Substitutions in a nanobody against a prophage damage-inducible protein

The nanobody covers a face of the prophage damage-inducible protein formed by a helix, neighbouring strands and several loops. Leucines and alanines give this surface a nonpolar character, with charged side chains scattered among them. All structures and binding effects described here are computed, and only experiment could confirm them.

Target sequence: MKVELTIDRTKKLPDGAVPALEKELLKRLNNQYENCSLIIRRAGSDGLSVFGGDKDDKKQIEKDPSGNLGKR

Starting nanobody: QVQLQESGGGLVQPGGSLRLSCAASGSTSGIVFDGWYRQAPGKQRELVAAIIGDDNTGYADSVKGRFTISRDNAKNTVYLQMNSLKPEDTAVYYCTAYDIFTLSDYWGQGTQVTVSS

Computed backbone of the complex, before any changes:
Amino acid sequence: MKVELTIDRTKKLPDGAVPALEKELLKRLNNQYENCSLIIRRAGSDGLSVFGGDKDDKKQIEKDPSGNLGKR
Amino acid sequence: QVQLQESGGGLVQPGGSLRLSCAASGSTSGIVFDGWYRQAPGKQRELVAAIIGDDNTGYADSVKGRFTISRDNAKNTVYLQMNSLKPEDTAVYYCTAYDIFTLSDYWGQGTQVTVSS
């Protein structure tokens, strides 16, 4: 399963923020799913996309991200 | 939705200290980035400090060694300890949180910090 997060490039982030976010979000994903990869990019808008995995996993993440990504 | 409330600002003499607090309420489980920004009159808003996850912190060069960001997850509160304050630190300080579920920044209303004799 692959997750892509895009963060609007106009948002000011500290140096090293993208690698740190990757580490944190991948930790949260691996608590729920196996074999997850995560890509974070700076782009023209914010976005979240899920690729691979089964249809129920994709639907669950996109429908209720808090239940899947919200555990710290 | 996330609501943020700053507190702890005020007037302090140069060399003094203040501790700002940012209490988060609402649906906070999606927050992945917490930060403090400041804006002085006539200037652009600038990042002061940020914390990602448990222990990844970053600071603006102008505050390194003087300011410390921390988070208490049990209280959903982020702190900014400001030591050795200078008149240049005078600004409105805003806390922010980035929520991965809403893909949005949330901002507090700001707290004034004034460093003057």

Residues are numbered sequentially along each chain, without an antibody numbering scheme. Every substitution is in the nanobody, and each round is compared with the template, the best design up to that point.

1. The first round makes G30E/I52T. G30 in CDR1 only grazes target G70, while I52 in CDR2 rests on target helix residues A17, A20 and L21. The pair is predicted to diminish binding and is dropped. No reliable bound structure emerges, so the cause is uncertain, although a smaller, polar threonine may cover the nonpolar helix patch poorly.

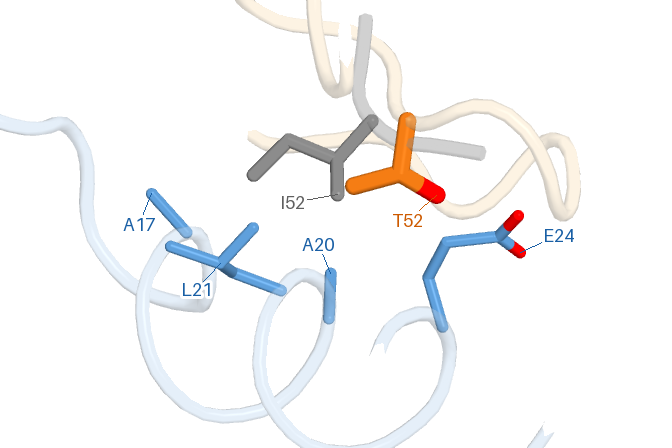
I52T is shown near target A17, A20, L21 and E24, with the old side chain in gray, the new one in orange and target residues in blue. Each close-up shows one of several predicted models, with close polar atoms joined by dashes; a bond that most other predictions lack is treated as absent in the text.

2. V32L lengthens a CDR1 side chain lying against target L21 and L25. The modelled interaction gets stronger, and the variant becomes the template. Leucine keeps the same partners, while nanobody F33 trades target P14 for L21 and framework L47 reaches target L13. The extra carbon probably tightens the nonpolar fit in this setting.

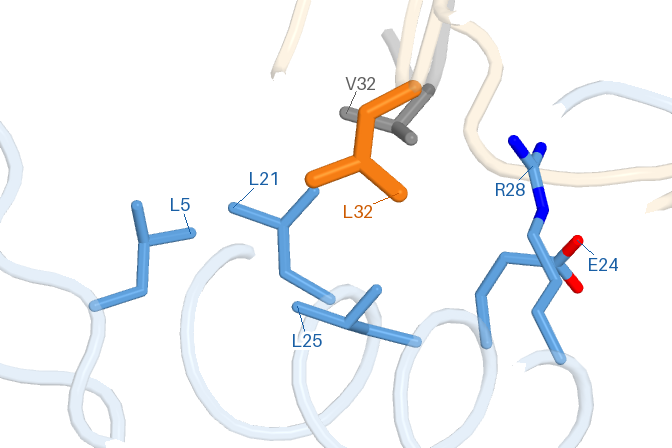
V32L is shown with target L21, E24, L25 and R28.

3. In L32V/D34E/I100V, L32 starts against target L21 and L25, D34 in CDR1 has no lasting partner, and I100 in CDR3 touches target strand residue L5. The variant scores below the template and is discarded. E34 forms a salt bridge with target R72 and V100 shifts to target L25, but the neighbouring contacts gained in round 2 disappear. Shortening two hydrophobic side chains may cost more than the ion pair returns.

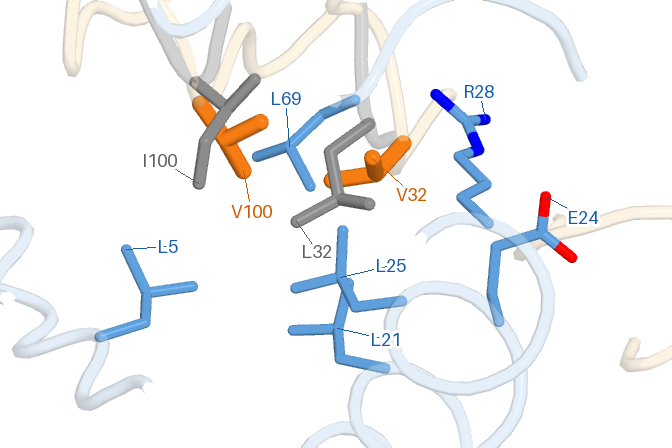
L32V and I100V are shown with target L5, L21, L25 and L69.

4. Y98W/I100W alters CDR3, where Y98 lies against target K11 and hydrogen-bonds to target D46, and I100 touches target L5. This is predicted to boost binding, and both tryptophans are carried forward. W98 gives up the hydrogen bond but covers target L5, I7 and K11, while W100 reaches target L25, L29, L48 and P65. The broad rings plausibly bury more of the nonpolar surface between helix and strands, though their separate contributions are unknown.

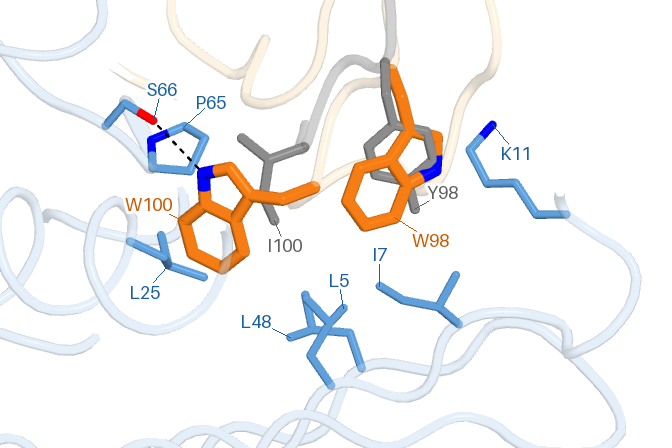
Y98W and I100W are shown with target L5, I7, K11, L25, L48 and P65.

5. G53K/N56T changes two CDR2 residues: G53 brushes target E24, and N56 sits against target A20. Binding is predicted to be severely impaired, so the template stands. The complex cannot be modelled with confidence. Lysine might be too bulky here, or be repelled by nearby target R28 and R72, but the threonine could also contribute.

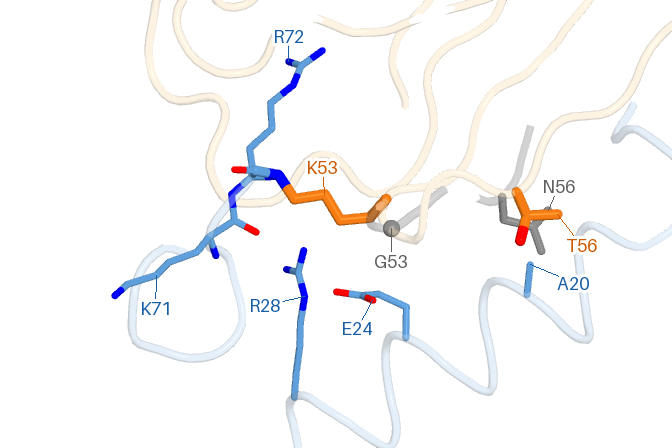
G53K and N56T are shown with target A20, E24, R28 and R72.

6. G58F replaces a CDR2 glycine that makes only glancing contact with target P14. The substitution is predicted to be beneficial and is kept. The ring spreads across target P14, G16, A17 and A20, where a loop leads into the helix. These small residues probably offer a shallow platform that glycine leaves uncovered and a flat aromatic side chain can occupy.

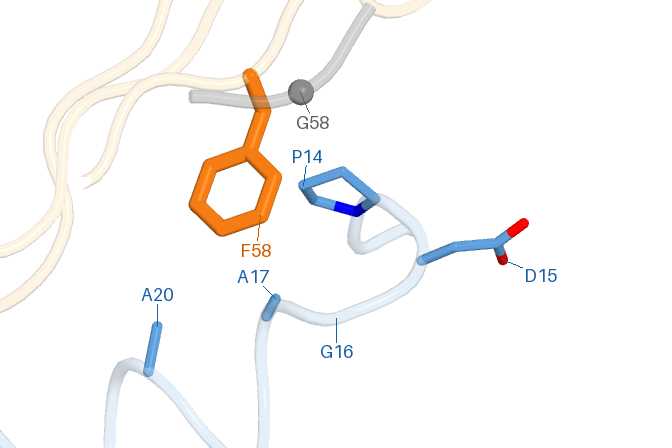
G58F is shown with target P14, G16, A17 and A20.

7. The next round combines S29H/G53K/F101E. S29 in CDR1 has a backbone hydrogen bond to target S66, G53 skims target E24, and F101 in CDR3 lies against target L48, I61 and P65. The variant scores far below the template and is rejected, with no dependable model of its interface. Placing glutamate among nonpolar residues is likely to be costly, and G53K recurs from round 5, but no single cause can be assigned.

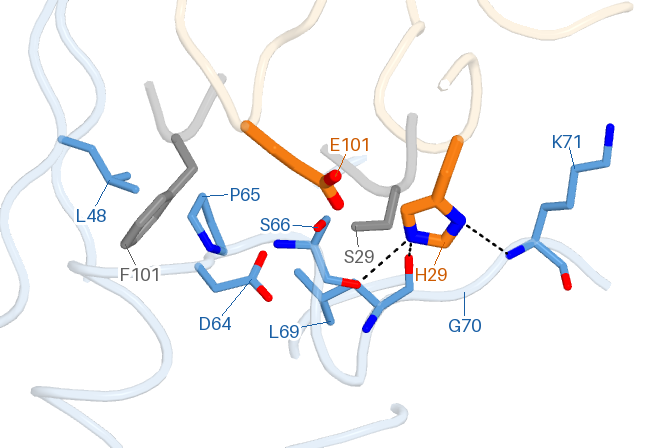
F101E and S29H are shown with target L48, P65, S66, L69 and G70.

8. I31D acts on a CDR1 residue whose side chain touches target R72 and which has a backbone hydrogen bond to target R28. The modelled interaction gets weaker, and isoleucine stays. Aspartate preserves the hydrogen bond but loses the R72 contact, and nanobody L32 parts from target R28. No salt bridge forms, which suggests that the arginine serves here mainly as a surface to lean on.

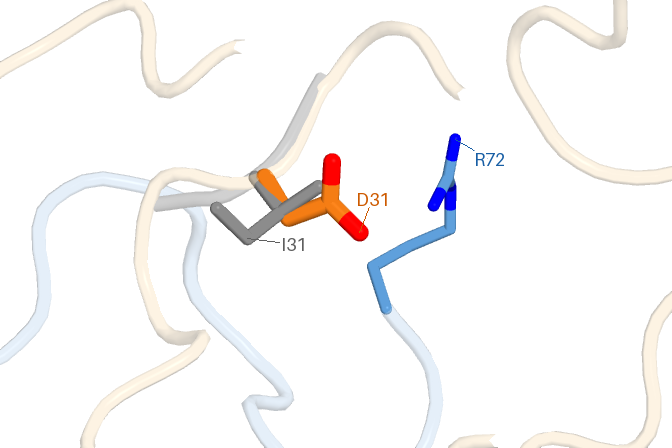
I31D is shown beside target R72.

9. A50Q enlarges a CDR2 residue at the edge of contact with target P14. It is predicted to diminish binding sharply and is not adopted. Glutamine sits loosely by target K12, L13, P14 and A17 without a hydrogen bond. Nanobody F33 moves from target P14 to L21, and framework Y37 loses its hydrogen bond to the target K12 backbone. With these neighbours, the polar side chain seems to disturb the fit without finding a partner.

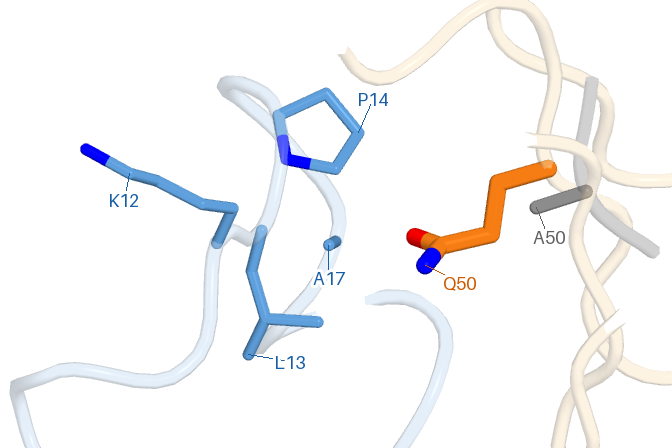
A50Q is shown with target K12, L13, P14 and A17.

10. L32V/F33I/F101L makes three hydrophobic residues smaller. L32 touches target L21, E24, L25 and R28, F33 touches target L13 and P14, and F101 touches target L48, I61 and P65. Together they are predicted to improve binding, giving a new template. V32 retains all the leucine's partners, I33 turns to target L21, and L101 keeps only P65. The contacts do not readily explain the gain, though smaller residues may fit better now that the interface carries larger aromatics elsewhere.

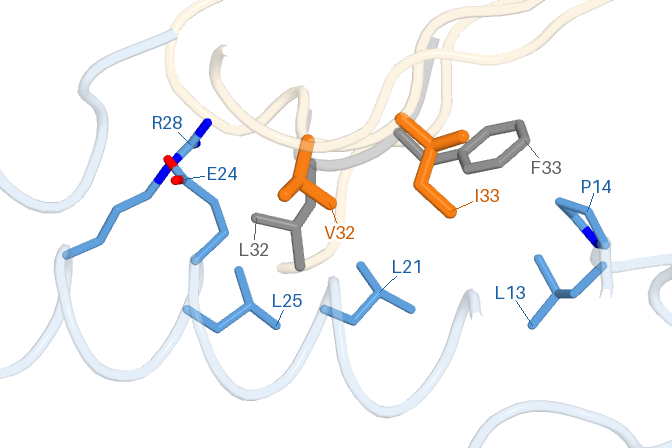
L32V and F33I are shown with target L13, P14, L21, E24, L25 and R28.

11. In D34E/D54G/F58L, the outgoing D34 and D54 (CDR2) form salt bridges with target R72 and K27 respectively, and F58 covers target P14, G16, A17 and A20. The combination is predicted to be deleterious and is set aside. Both salt bridges vanish, and L58 reaches only P14 and A17. Reduced coverage of the platform is a plausible cause, although the lost ion pairs may share in it.

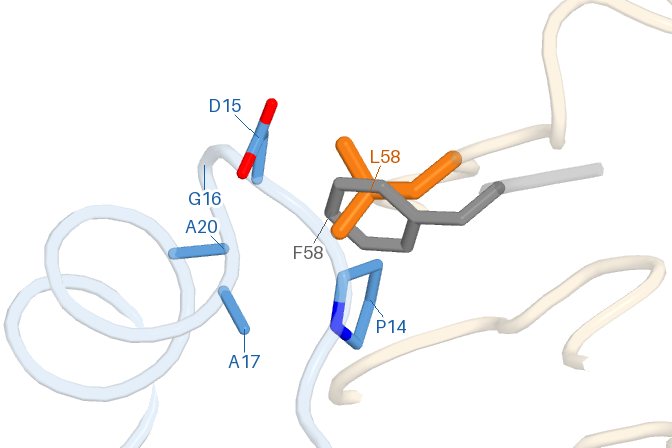
F58L is shown with target P14, G16, A17 and A20.

12. D34E/A50Q/I52V starts from D34 paired with target R72, A50 without a stable contact, and I52 against target A17, A20 and L21. The variant scores above the template and replaces it. Q50 now hydrogen-bonds to the target K12 backbone, and V52 keeps A20 and L21. The salt bridges to target R72 and K27 are both lost, so neither seems essential. The contrast with round 9 suggests that the smaller residues at nanobody positions 33 and 52 leave glutamine room to reach a partner.

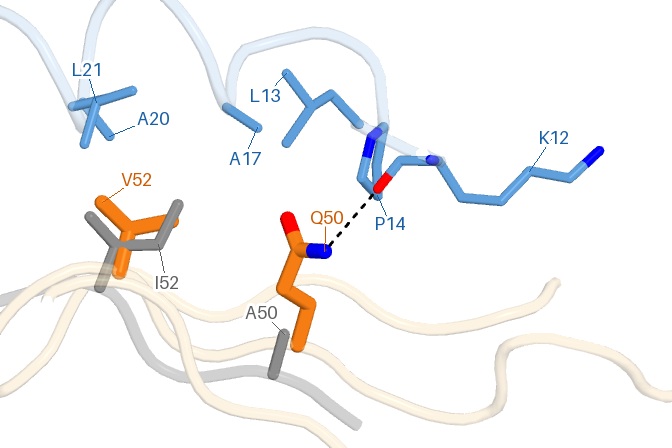
I52V and A50Q are shown with target K12, P14, A17, A20 and L21.

13. G53Y/D54E replaces CDR2 residues that lightly touch target E24 and K27 respectively. The modelled interaction becomes much weaker, and neither is retained. Y53 lies against target E24, while E54 finds no partner. Nanobody I31 loses its backbone hydrogen bond to target R28, and V32 loses target E24 and L25. The tyrosine may wedge CDR1 away from the helix.

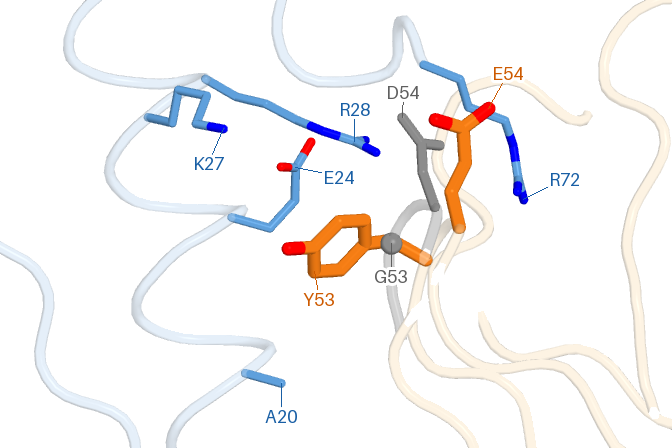
G53Y and D54E are shown with target E24, K27 and R28.

14. S29F/L101G/L103Q involves S29, with its backbone hydrogen bond to target R28, and two CDR3 leucines, L101 against target L69 and L103 against target D46 and G47. The set is predicted to impair binding and is dropped. F29 adds contacts with target G67, G70 and K71, G101 has a backbone hydrogen bond to target S66, and Q103 bonds to the backbone of target T6 and G47. These gains apparently fail to offset the loss of leucine packing, of the Q50 hydrogen bond and of the contact between W98 and target L5.

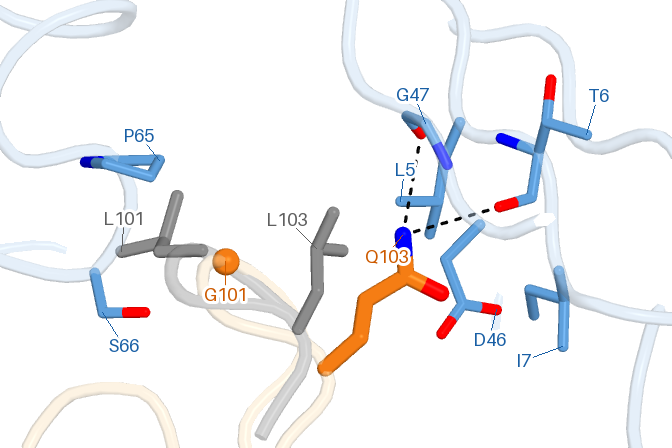
L103Q and L101G are shown with target L5, T6, D46, G47 and S66.

15. With S29Q/Q50Y/V52M, the residues replaced are S29, bonded through the backbone to target R28, Q50, bonded to the target K12 backbone, and V52, against target A20 and L21. The variant scores well below the template, which is unchanged. Q29 touches target S66 and G70, Y50 touches target P14, and M52 touches target A17 and L21. Both hydrogen bonds are gone, and the larger CDR2 side chains may also crowd one another.

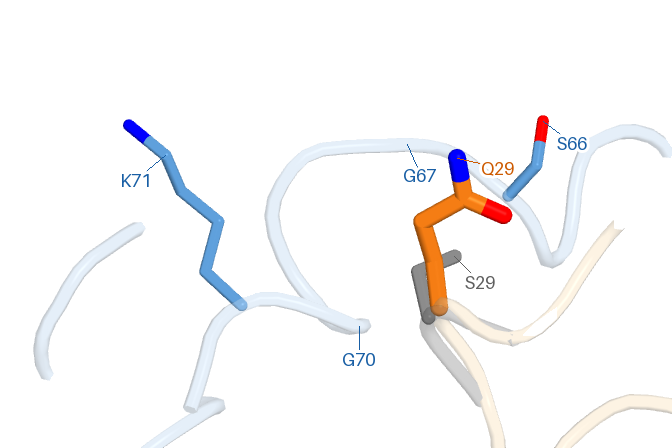
S29Q is shown with target S66, G67, G70 and K71.

16. S29R/V52L/G53R again alters S29 at target R28 and V52 at target A20 and L21, along with G53 beside target E24. It is predicted to be strongly deleterious and is rejected. R29 keeps the backbone bond, but L52 touches only target A17, and R53 meets target E24 while lying close to target R28 and R72. As in round 13, nanobody I31 and V32 lose contacts with the helix, suggesting that bulk at position 53 displaces CDR1, here perhaps aggravated by charge repulsion.

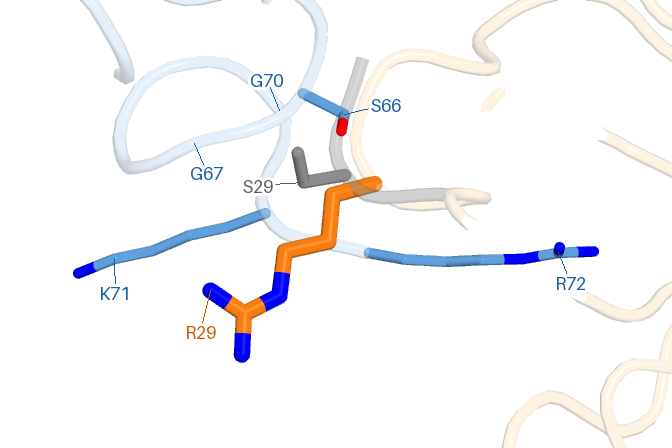
S29R is shown with target S66, G70, K71 and R72.

The best design is the template from round 12, which carries F33I/D34E/A50Q/I52V/G58F/Y98W/I100W/F101L. It is predicted to bind far better than the starting nanobody, and its interface is modelled with confidence.

Final nanobody: QVQLQESGGGLVQPGGSLRLSCAASGSTSGIVIEGWYRQAPGKQRELVAQIVGDDNTFYADSVKGRFTISRDNAKNTVYLQMNSLKPEDTAVYYCTAWDWLTLSDYWGQGTQVTVSS

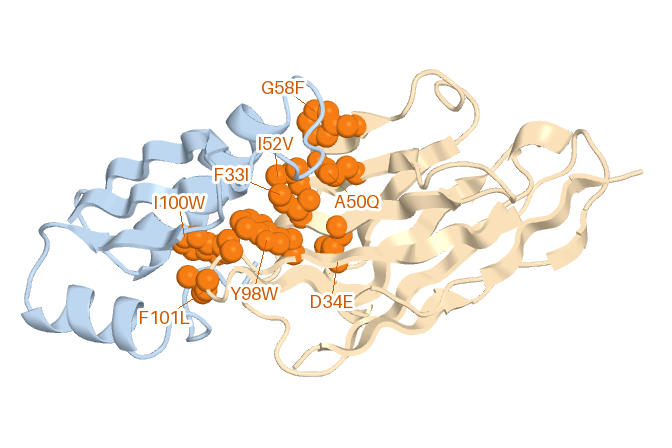
The final complex is shown with the target in pale blue, the nanobody in pale orange and the side chains that differ from the start as orange spheres.

The predictions favor broad nonpolar coverage of this target. Tryptophans at nanobody positions 98 and 100 span the strands and the leucine-rich side of the helix, phenylalanine at 58 covers the platform from target P14 to A20, and leucines at 101 and 103 extend the CDR3 contact. Compact aliphatic residues at 32, 33 and 52 suit the area around target L21. Backbone hydrogen bonds from positions 29 and 31 to target R28 hold CDR1 in the model, and D105 pairs with target K11. Glutamine at 50 is favored only in a setting where it can reach the target K12 backbone.

The predictions argue against aspartate at 31 and against giving up nonpolar side chains at 52, 101 or 103, and they offer little reason to pursue salt bridges with target K27 or R72. Serine at 29 and glycine at 53 are best left in place. Every variant with a larger residue at either position scores lower, by a wide margin whenever 53 is involved, although neither position is ever changed alone.